Interviewer: What is the target?

Designer: A thioredoxin from Alphaproteobacteria, from a family known for thiol–disulfide exchange. The binder is a 66-residue minibinder.

Interviewer: The target sequence is: MRIRSLFLYAALGLGVNTPHVFAADLPAMEAARAGDMRKLTLSANPPDLSSAALEDEAGNPRSIAEWRGKPVLINFWATWCAPCREEMPSLERLQKKMADTPFEVVTVATGRSDARGVDKFLNEIGVTELPRLRDPKMQMARDMGVLGLPVSVLVDADGREVARLIGDADWDTPEAAAIIEALIRPSQ

The starting binder is: MEEEFEKFLRKYPEDFSGMFEFFLEMMREERKENPNGEYAGLSDEEFRERMLKLFLRYVYHAYGKR

This is the structural model for those sequences.
Amino acid sequence: MRIRSLFLYAALGLGVNTPHVFAADLPAMEAARAGDMRKLTLSANPPDLSSAALEDEAGNPRSIAEWRGKPVLINFWATWCAPCREEMPSLERLQKKMADTPFEVVTVATGRSDARGVDKFLNEIGVTELPRLRDPKMQMARDMGVLGLPVSVLVDADGREVARLIGDADWDTPEAAAIIEALIRPSQ
Amino acid sequence: MEEEFEKFLRKYPEDFSGMFEFFLEMMREERKENPNGEYAGLSDEEFRERMLKLFLRYVYHAYGKR
């Protein structure tokens, strides 16, 4: 058992020589940090992705774990936050640009955000295709160290944070697209 | 204070108060969950003052370098 089991595990490559993740091309991501993406910080020792209970538009419990298996951008925002509101249309344009990929932008309205106010605002600005989650108790924001708004957290398909951007950005740029393409592809 | 931070305050004056209250609410929850933490022994006034100083540094890093 011990000798043959060790040989079989070694032969199957269970020990990965790369840094444990095949879900993002970190060198390509670093190379694409230009324009607003210069504010992007790659995460060296990310916390585990939060298991906090979120709410959908109807108040039903939801979890960010529902997006496991997909690369995601998690956008923490609030209706009172003007820079959050200003960047939101560019996030939907990014999602549309990436529509043929598994990538999704997930919006998390954080803190005391009235669900009807969130829905009304997003509908009024024509942002209608992004998942709308709420973190009214701020538990997910706290678990992930989100101390202000907006924050966009890039999470690979294995559910690991690979980068974050603190503050607003124009996500509808070649630089942002290159960042997301690097998030989608494993290191080659 | 950098010029970009002053531009932020002029452009989004209502956001400054909202962002500080967001930060303060979050740090109150951290304080409650960490009874032996750095902020556990502070009065409410001392805590708020400390949080304002920390918040100003956060806003400077987020917007003051732009």

Where does it sit?

Designer: Its second helix lies across the target's Trp80 and the Val146 to Leu149 loop, a hydrophobic patch flanked by Glu86, Arg112 and Arg142. Every structure and effect on binding here comes from computation, not experiment. Each step is compared with the incumbent, the best design so far.

Interviewer: The binder's Lys11 pairs with target Glu86, Gly18 grazes target Trp80, and Met26 rests among target Met138, Arg142 and Leu147. Do Lys11Tyr, Gly18Ile and Met26Tyr leave binding unchanged?

Designer: No, predicted binding goes down, and the starting design stays. The complex cannot be modelled reliably, so no mutation can be singled out.

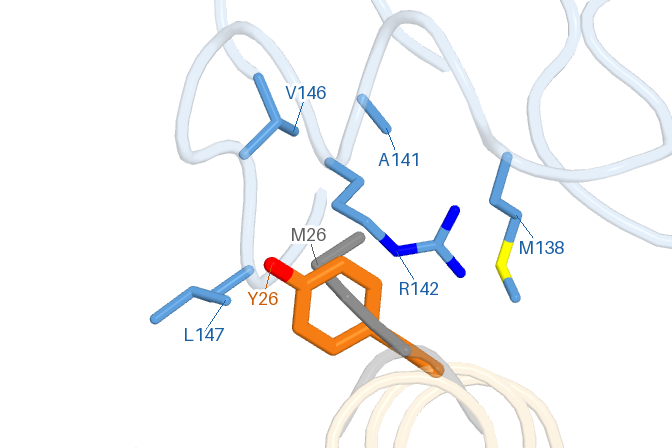
Met26Tyr beside target Met138, Arg142 and Leu147, with the old side chain gray, the new one orange and target residues blue. Only one of the repeated predictions is pictured each time, with dashes for its possible hydrogen bonds; the discussion ignores those that don't recur across predictions.

Interviewer: What is the impact of Gly18Lys alone, at that glancing contact with target Trp80?

Designer: Predicted binding strength increases greatly, making this the incumbent. Lys18 lies against Trp80. Its long aliphatic stem probably covers ring surface that glycine leaves bare, and lysine also suits a helix better.

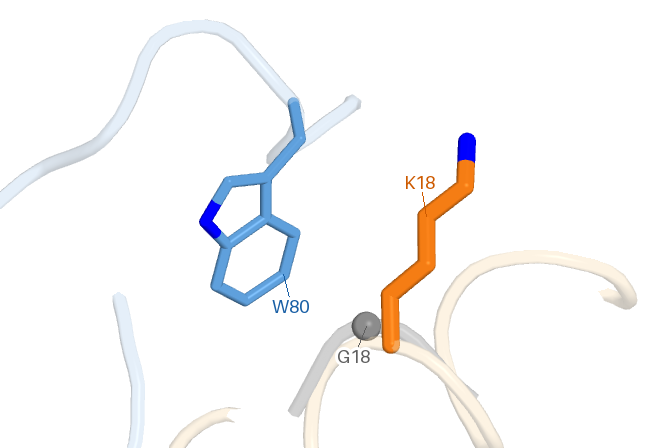
Gly18Lys beside target Trp80, with the old binder laid onto the new pose.

Interviewer: The binder's His61, in the third helix, has no lasting target contact. Does His61Leu leave binding intact?

Designer: No, it impairs predicted binding and is dropped. Leucine makes no lasting contact either, so the contacts don't explain the loss.

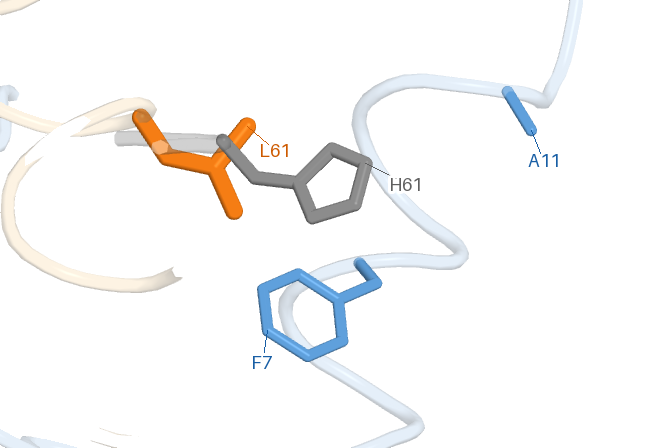
His61Leu with target Phe7 and Ala11.

Interviewer: Nearby, Arg57 has no stable contact, while Tyr58 touches target Leu147 and hydrogen-bonds to the Gly148 backbone. Which way do Arg57Gly and Tyr58Met shift affinity?

Designer: Downward; predicted affinity drops sharply, and the incumbent stays. Met58 keeps only Leu147. Losing the ring and hydroxyl may loosen the grip on the loop, and glycine may weaken the helix.

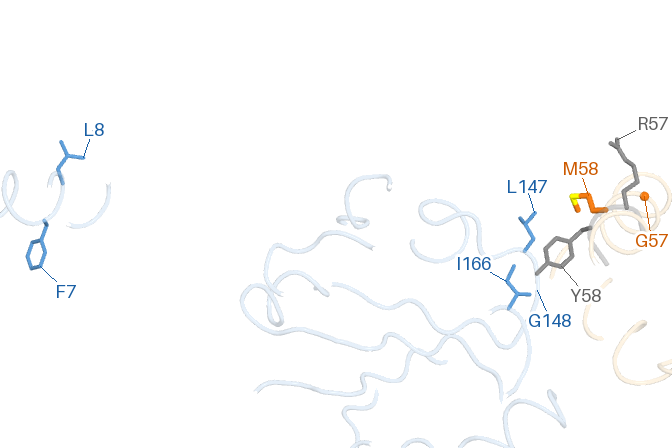
Tyr58Met and Arg57Gly with target Leu147, Gly148 and Ile166.

Interviewer: The binder's Glu25 pairs with target Arg112 and touches Met138, and its Arg66 leans on target Lys39. Do Glu25Gln and Arg66Lys leave binding unchanged?

Designer: No, computed binding goes down, so neither is kept. Neutral Gln25 retains Met138 but loses the salt bridge, and Lys66 lets go of the target. Either loss could be responsible.

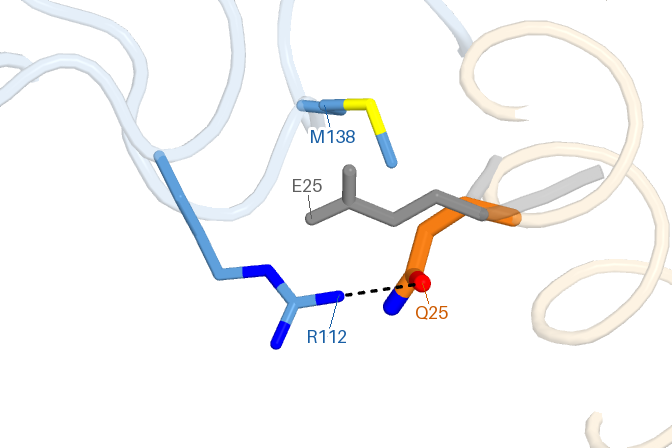
Glu25Gln with target Arg112 and Met138.

Interviewer: The binder's Phe22 nestles among target Trp80, Thr110, Met138 and Leu147 to Leu149, and its Glu29 touches target Arg142. What is the impact of Phe22Tyr with Glu29Asp?

Designer: Predicted binding strength decreases, and both are discarded. Tyr22 keeps those neighbors and adds a hydrogen bond to the target's Val146 backbone, while Asp29 still touches Arg142. Burying a hydroxyl can cost more than its bond repays, but the shorter acid could equally be responsible.

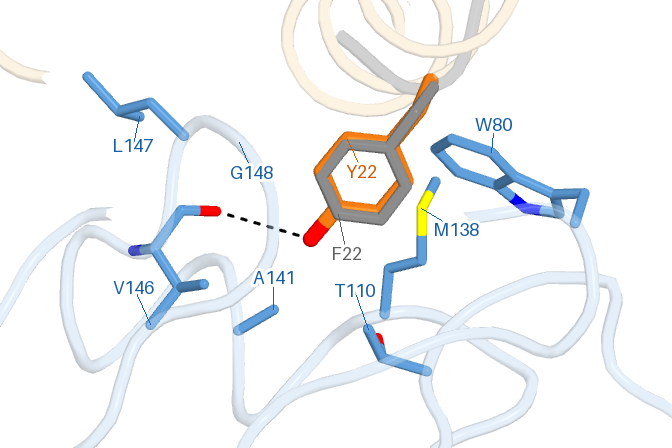
Phe22Tyr with target Trp80, Thr110, Met138, Val146 and Leu147.

Interviewer: The binder's Glu30 forms a salt bridge with target Arg142. Does Glu30Ile leave binding intact?

Designer: No, it impairs modelled binding, and the incumbent holds. Ile30 finds no lasting partner. In this design, the likely cost is giving up a charge pair without getting hydrophobic contact there in return.

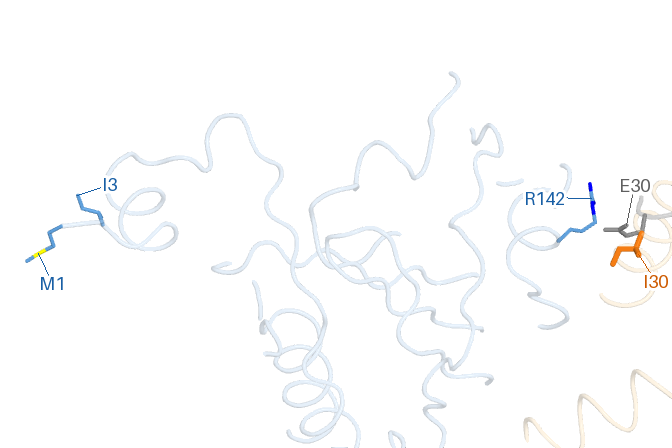
Glu30Ile with target Met1, Ile3 and Arg142.

Interviewer: The binder's Asp15 hydrogen-bonds to the target's Ala82 backbone, while Ser17 and Val59 have no stable contacts. Which way do Asp15Thr, Ser17Lys and Val59Met shift affinity?

Designer: Upward; predicted affinity rises, and all three are carried forward. Thr15 keeps that bond, adds one to the target's Trp80 backbone, and touches Trp80 and Pro83. A hydroxyl beside a methyl plausibly suits this mix of backbone and rings. Lys17 and Met59 stay off the target, but could contribute through the fold.

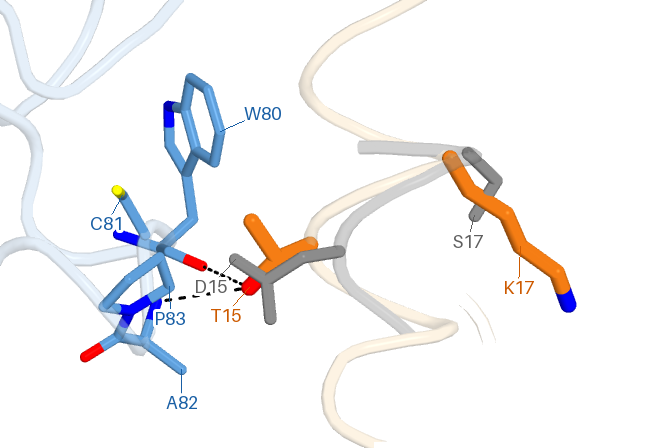
Asp15Thr and Ser17Lys with target Trp80, Cys81, Ala82 and Pro83.

Interviewer: Glu29 still touches target Arg142. Does Glu29Asp by itself leave binding unchanged?

Designer: No, predicted binding goes down, so glutamate stays. Asp29 gains a salt bridge to Arg142, but the binder's Glu30 loses its own, and Arg66 loses a hydrogen bond to the target's Ile166 backbone. The new bridge seems merely to displace another. This also means Phe22Tyr cannot be assumed to explain the earlier loss.

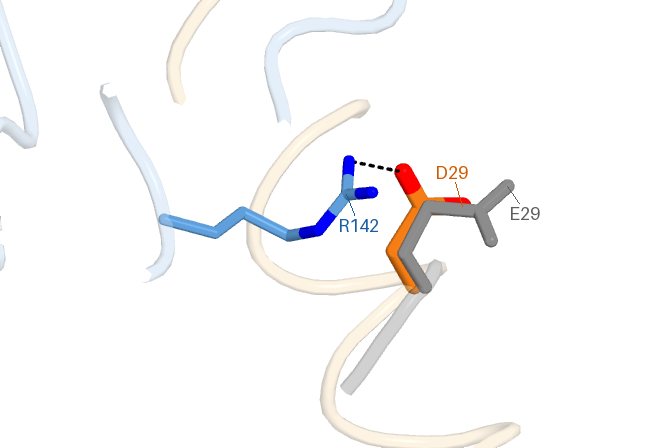
Glu29Asp with target Arg142.

Interviewer: The binder's Met19 touches target Trp80, Gly148 and Leu149, and its Glu38 has no lasting contact. What is the impact of Met19Asn with Glu38Lys?

Designer: Predicted binding strength increases, and both join the incumbent. Asn19 stays against Trp80 and Gly148 and hydrogen-bonds to the Leu149 backbone. The binder's Ala62 now meets target Ile166, though Thr15 loses its bond to Trp80. A small amide may satisfy the loop's backbone as methionine cannot, but Lys38, still off the target, may share the credit.

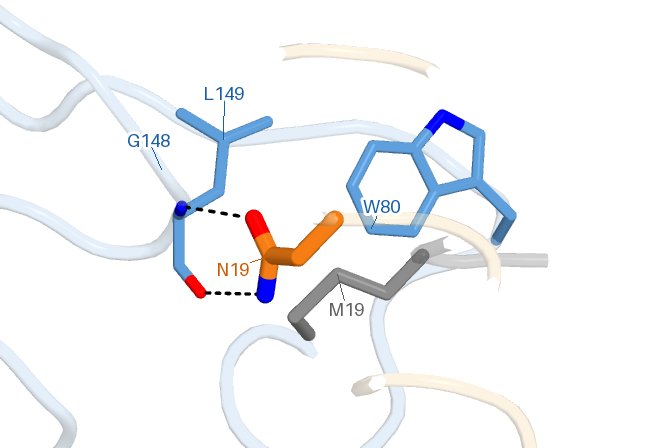
Met19Asn with target Trp80, Gly148 and Leu149.

Interviewer: The binder's Glu30 now touches target Leu6 and Phe7 as well as pairing with Arg142, and its Tyr39 touches Phe7 too. Do Glu30Val and Tyr39Phe leave binding intact?

Designer: Yes, predicted binding is essentially untouched, and the incumbent stays. Val30 only brushes Arg142, and Phe39 loses Phe7. The contacts don't explain this tolerance. Set beside Glu30Ile, it suggests that the bridge's value depends on the surrounding design.

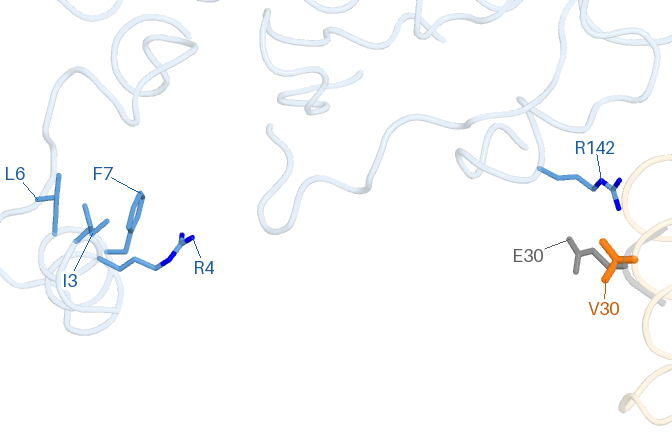
Glu30Val with target Leu6, Phe7 and Arg142.

Interviewer: The binder's Asn19 bonds to target Leu149, Phe22 fills the hydrophobic patch, and Glu25 pairs with target Arg112. Which way do Asn19Phe, Phe22Asp and Glu25Asp shift affinity?

Designer: Downward; predicted affinity drops steeply, and none is kept. No dependable binding geometry emerges. Placing a charge in the hydrophobic patch is a likely cause, though a bulky ring at 19 or a shorter acid at 25 could also hurt.

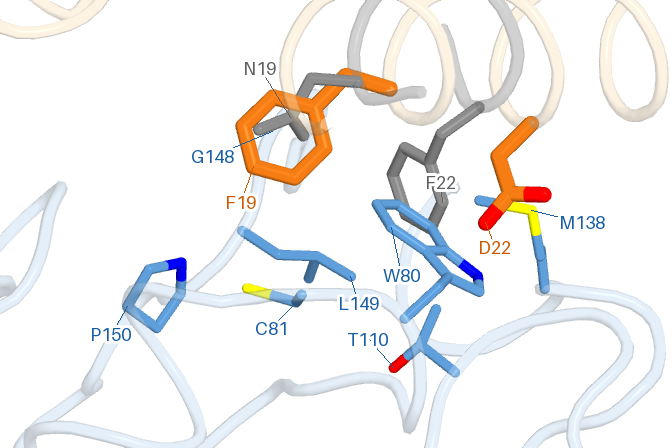
Phe22Asp and Asn19Phe with target Trp80, Met138, Gly148 and Leu149.

Interviewer: The binder's Tyr12 covers target Ala82 and Pro83 and hydrogen-bonds to Glu86. Does Tyr12Glu leave binding unchanged?

Designer: No, computed binding goes down, and tyrosine stays. Glu12 only skims Pro83, while the binder's Lys11 loses its bridge to Glu86 and Thr15 its bond to Ala82. Removing the ring and setting an acid near Glu86 probably unsettles this whole edge.

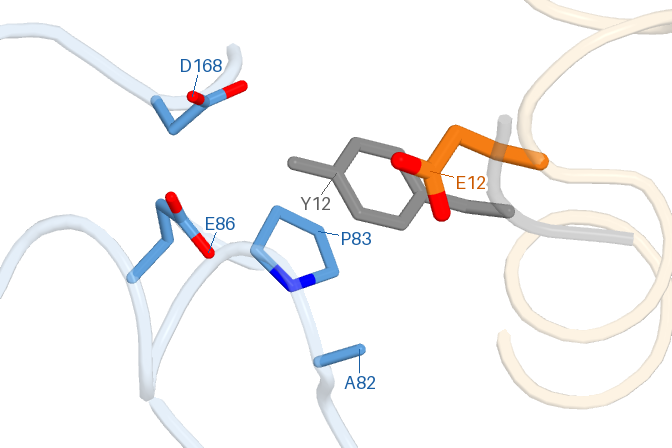
Tyr12Glu with target Ala82, Pro83 and Glu86.

Interviewer: Tyr12 has those same partners, Glu33 pairs with target Arg142, and Arg66 touches target Lys39 and bonds to the Ile166 backbone. What is the impact of Tyr12His, Glu33Arg and Arg66Ala?

Designer: Predicted binding strength decreases greatly, so the incumbent stands. His12 preserves much of tyrosine's role. Arg33, however, puts positive charge beside Arg142, and the binder's Glu30 loses its bridge there. Ala66 exchanges the Ile166 bond for a backbone bond to target Arg38. Repulsion is a plausible cause, though it isn't isolated.

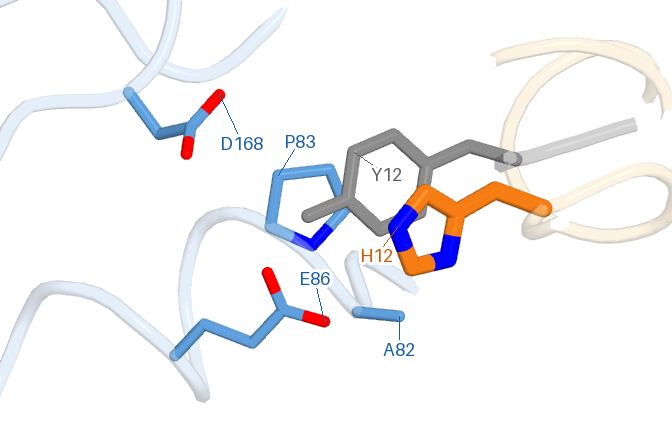
Tyr12His with target Ala82, Pro83 and Glu86.

Interviewer: The binder's Phe5 has no stable contact, while Met26 touches target Leu6, Met138, Arg142 and Leu147. Do Phe5Leu and Met26Ile leave binding intact?

Designer: No, they impair predicted binding and are dropped. Ile26 loses Leu6 and Leu147, suggesting that a branched side chain fits this space less well than flexible methionine. Leu5 remains off the target but might alter the binder's own packing.

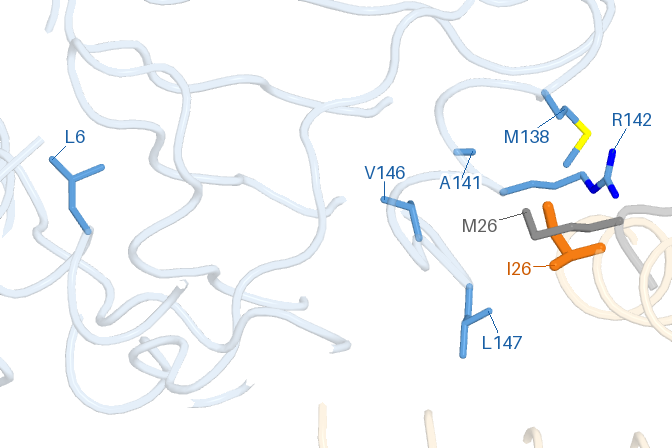
Met26Ile with target Leu6, Met138, Arg142 and Leu147.

Interviewer: The binder's Tyr58 rests on target Leu147 and Ile166, Tyr63 grazes Ile166 and Gly167, and Arg66 holds Lys39 and the Ile166 backbone. Which way do Tyr58Val, Tyr63Leu and Arg66Trp shift affinity?

Designer: Downward; predicted affinity drops, and the incumbent stays. The binder shifts on the target. Val58 and Leu63 make only faint contact, and Trp66 touches Lys39 and Ile166 without the hydrogen bond. As with Tyr58Met, losing the ring at 58 may matter, though both times it comes with other mutations.

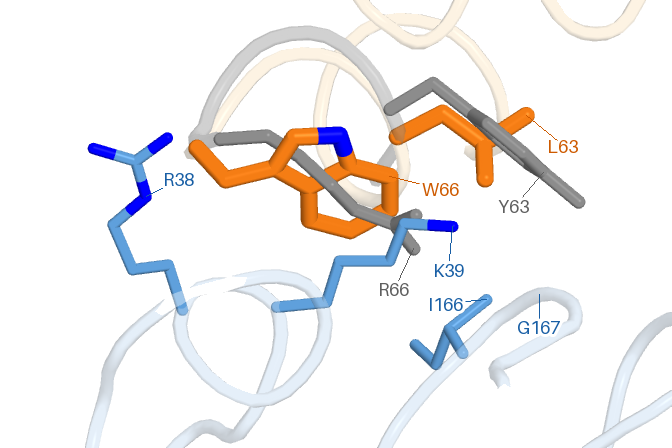
Arg66Trp and Tyr63Leu with target Arg38, Lys39, Ile166 and Gly167.

Interviewer: Which design is best overall?

Designer: The one carrying Asp15Thr, Ser17Lys, Gly18Lys, Met19Asn, Glu38Lys and Val59Met. It is predicted to bind far better than the start, with a confidently modelled interface.

Its sequence is: MEEEFEKFLRKYPETFKKNFEFFLEMMREERKENPNGKYAGLSDEEFRERMLKLFLRYMYHAYGKR

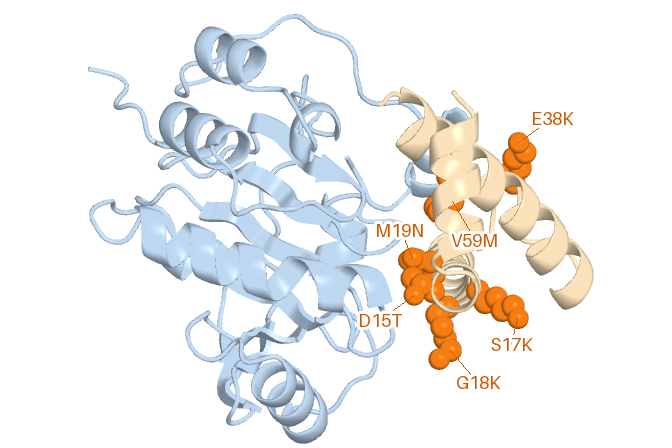
The final complex, with the target pale blue, the binder pale orange and side chains that differ from the start as orange spheres.

Interviewer: What does this target want from a binder?

Designer: The predictions favor a hydrophobic center, with binder Phe22 between target Trp80 and the Leu147 loop, flexible Met26 alongside, and Tyr58 on target Leu147 and Ile166. Binder Phe23, Met27, Phe47, Met51 and Leu54 extend the contact onto the target's N-terminal helix.

Around target Trp80, they favor lysine at binder position 18, the clearest single gain, and small polar residues that bond to backbone, Thr15 and Asn19, though each arrives with other mutations. At the rim, they favor binder Tyr12 and Lys11 by target Glu86, Glu25 by Arg112, and glutamates at 29, 33 and, less strictly, 30 by Arg142.

They disfavor an acid at 12, a shorter acid at 29 and leucine at 61. On the weaker evidence of combined mutations, they also argue against charge at 22, positive charge facing target Arg142, and replacing Met26, Tyr58 or Arg66.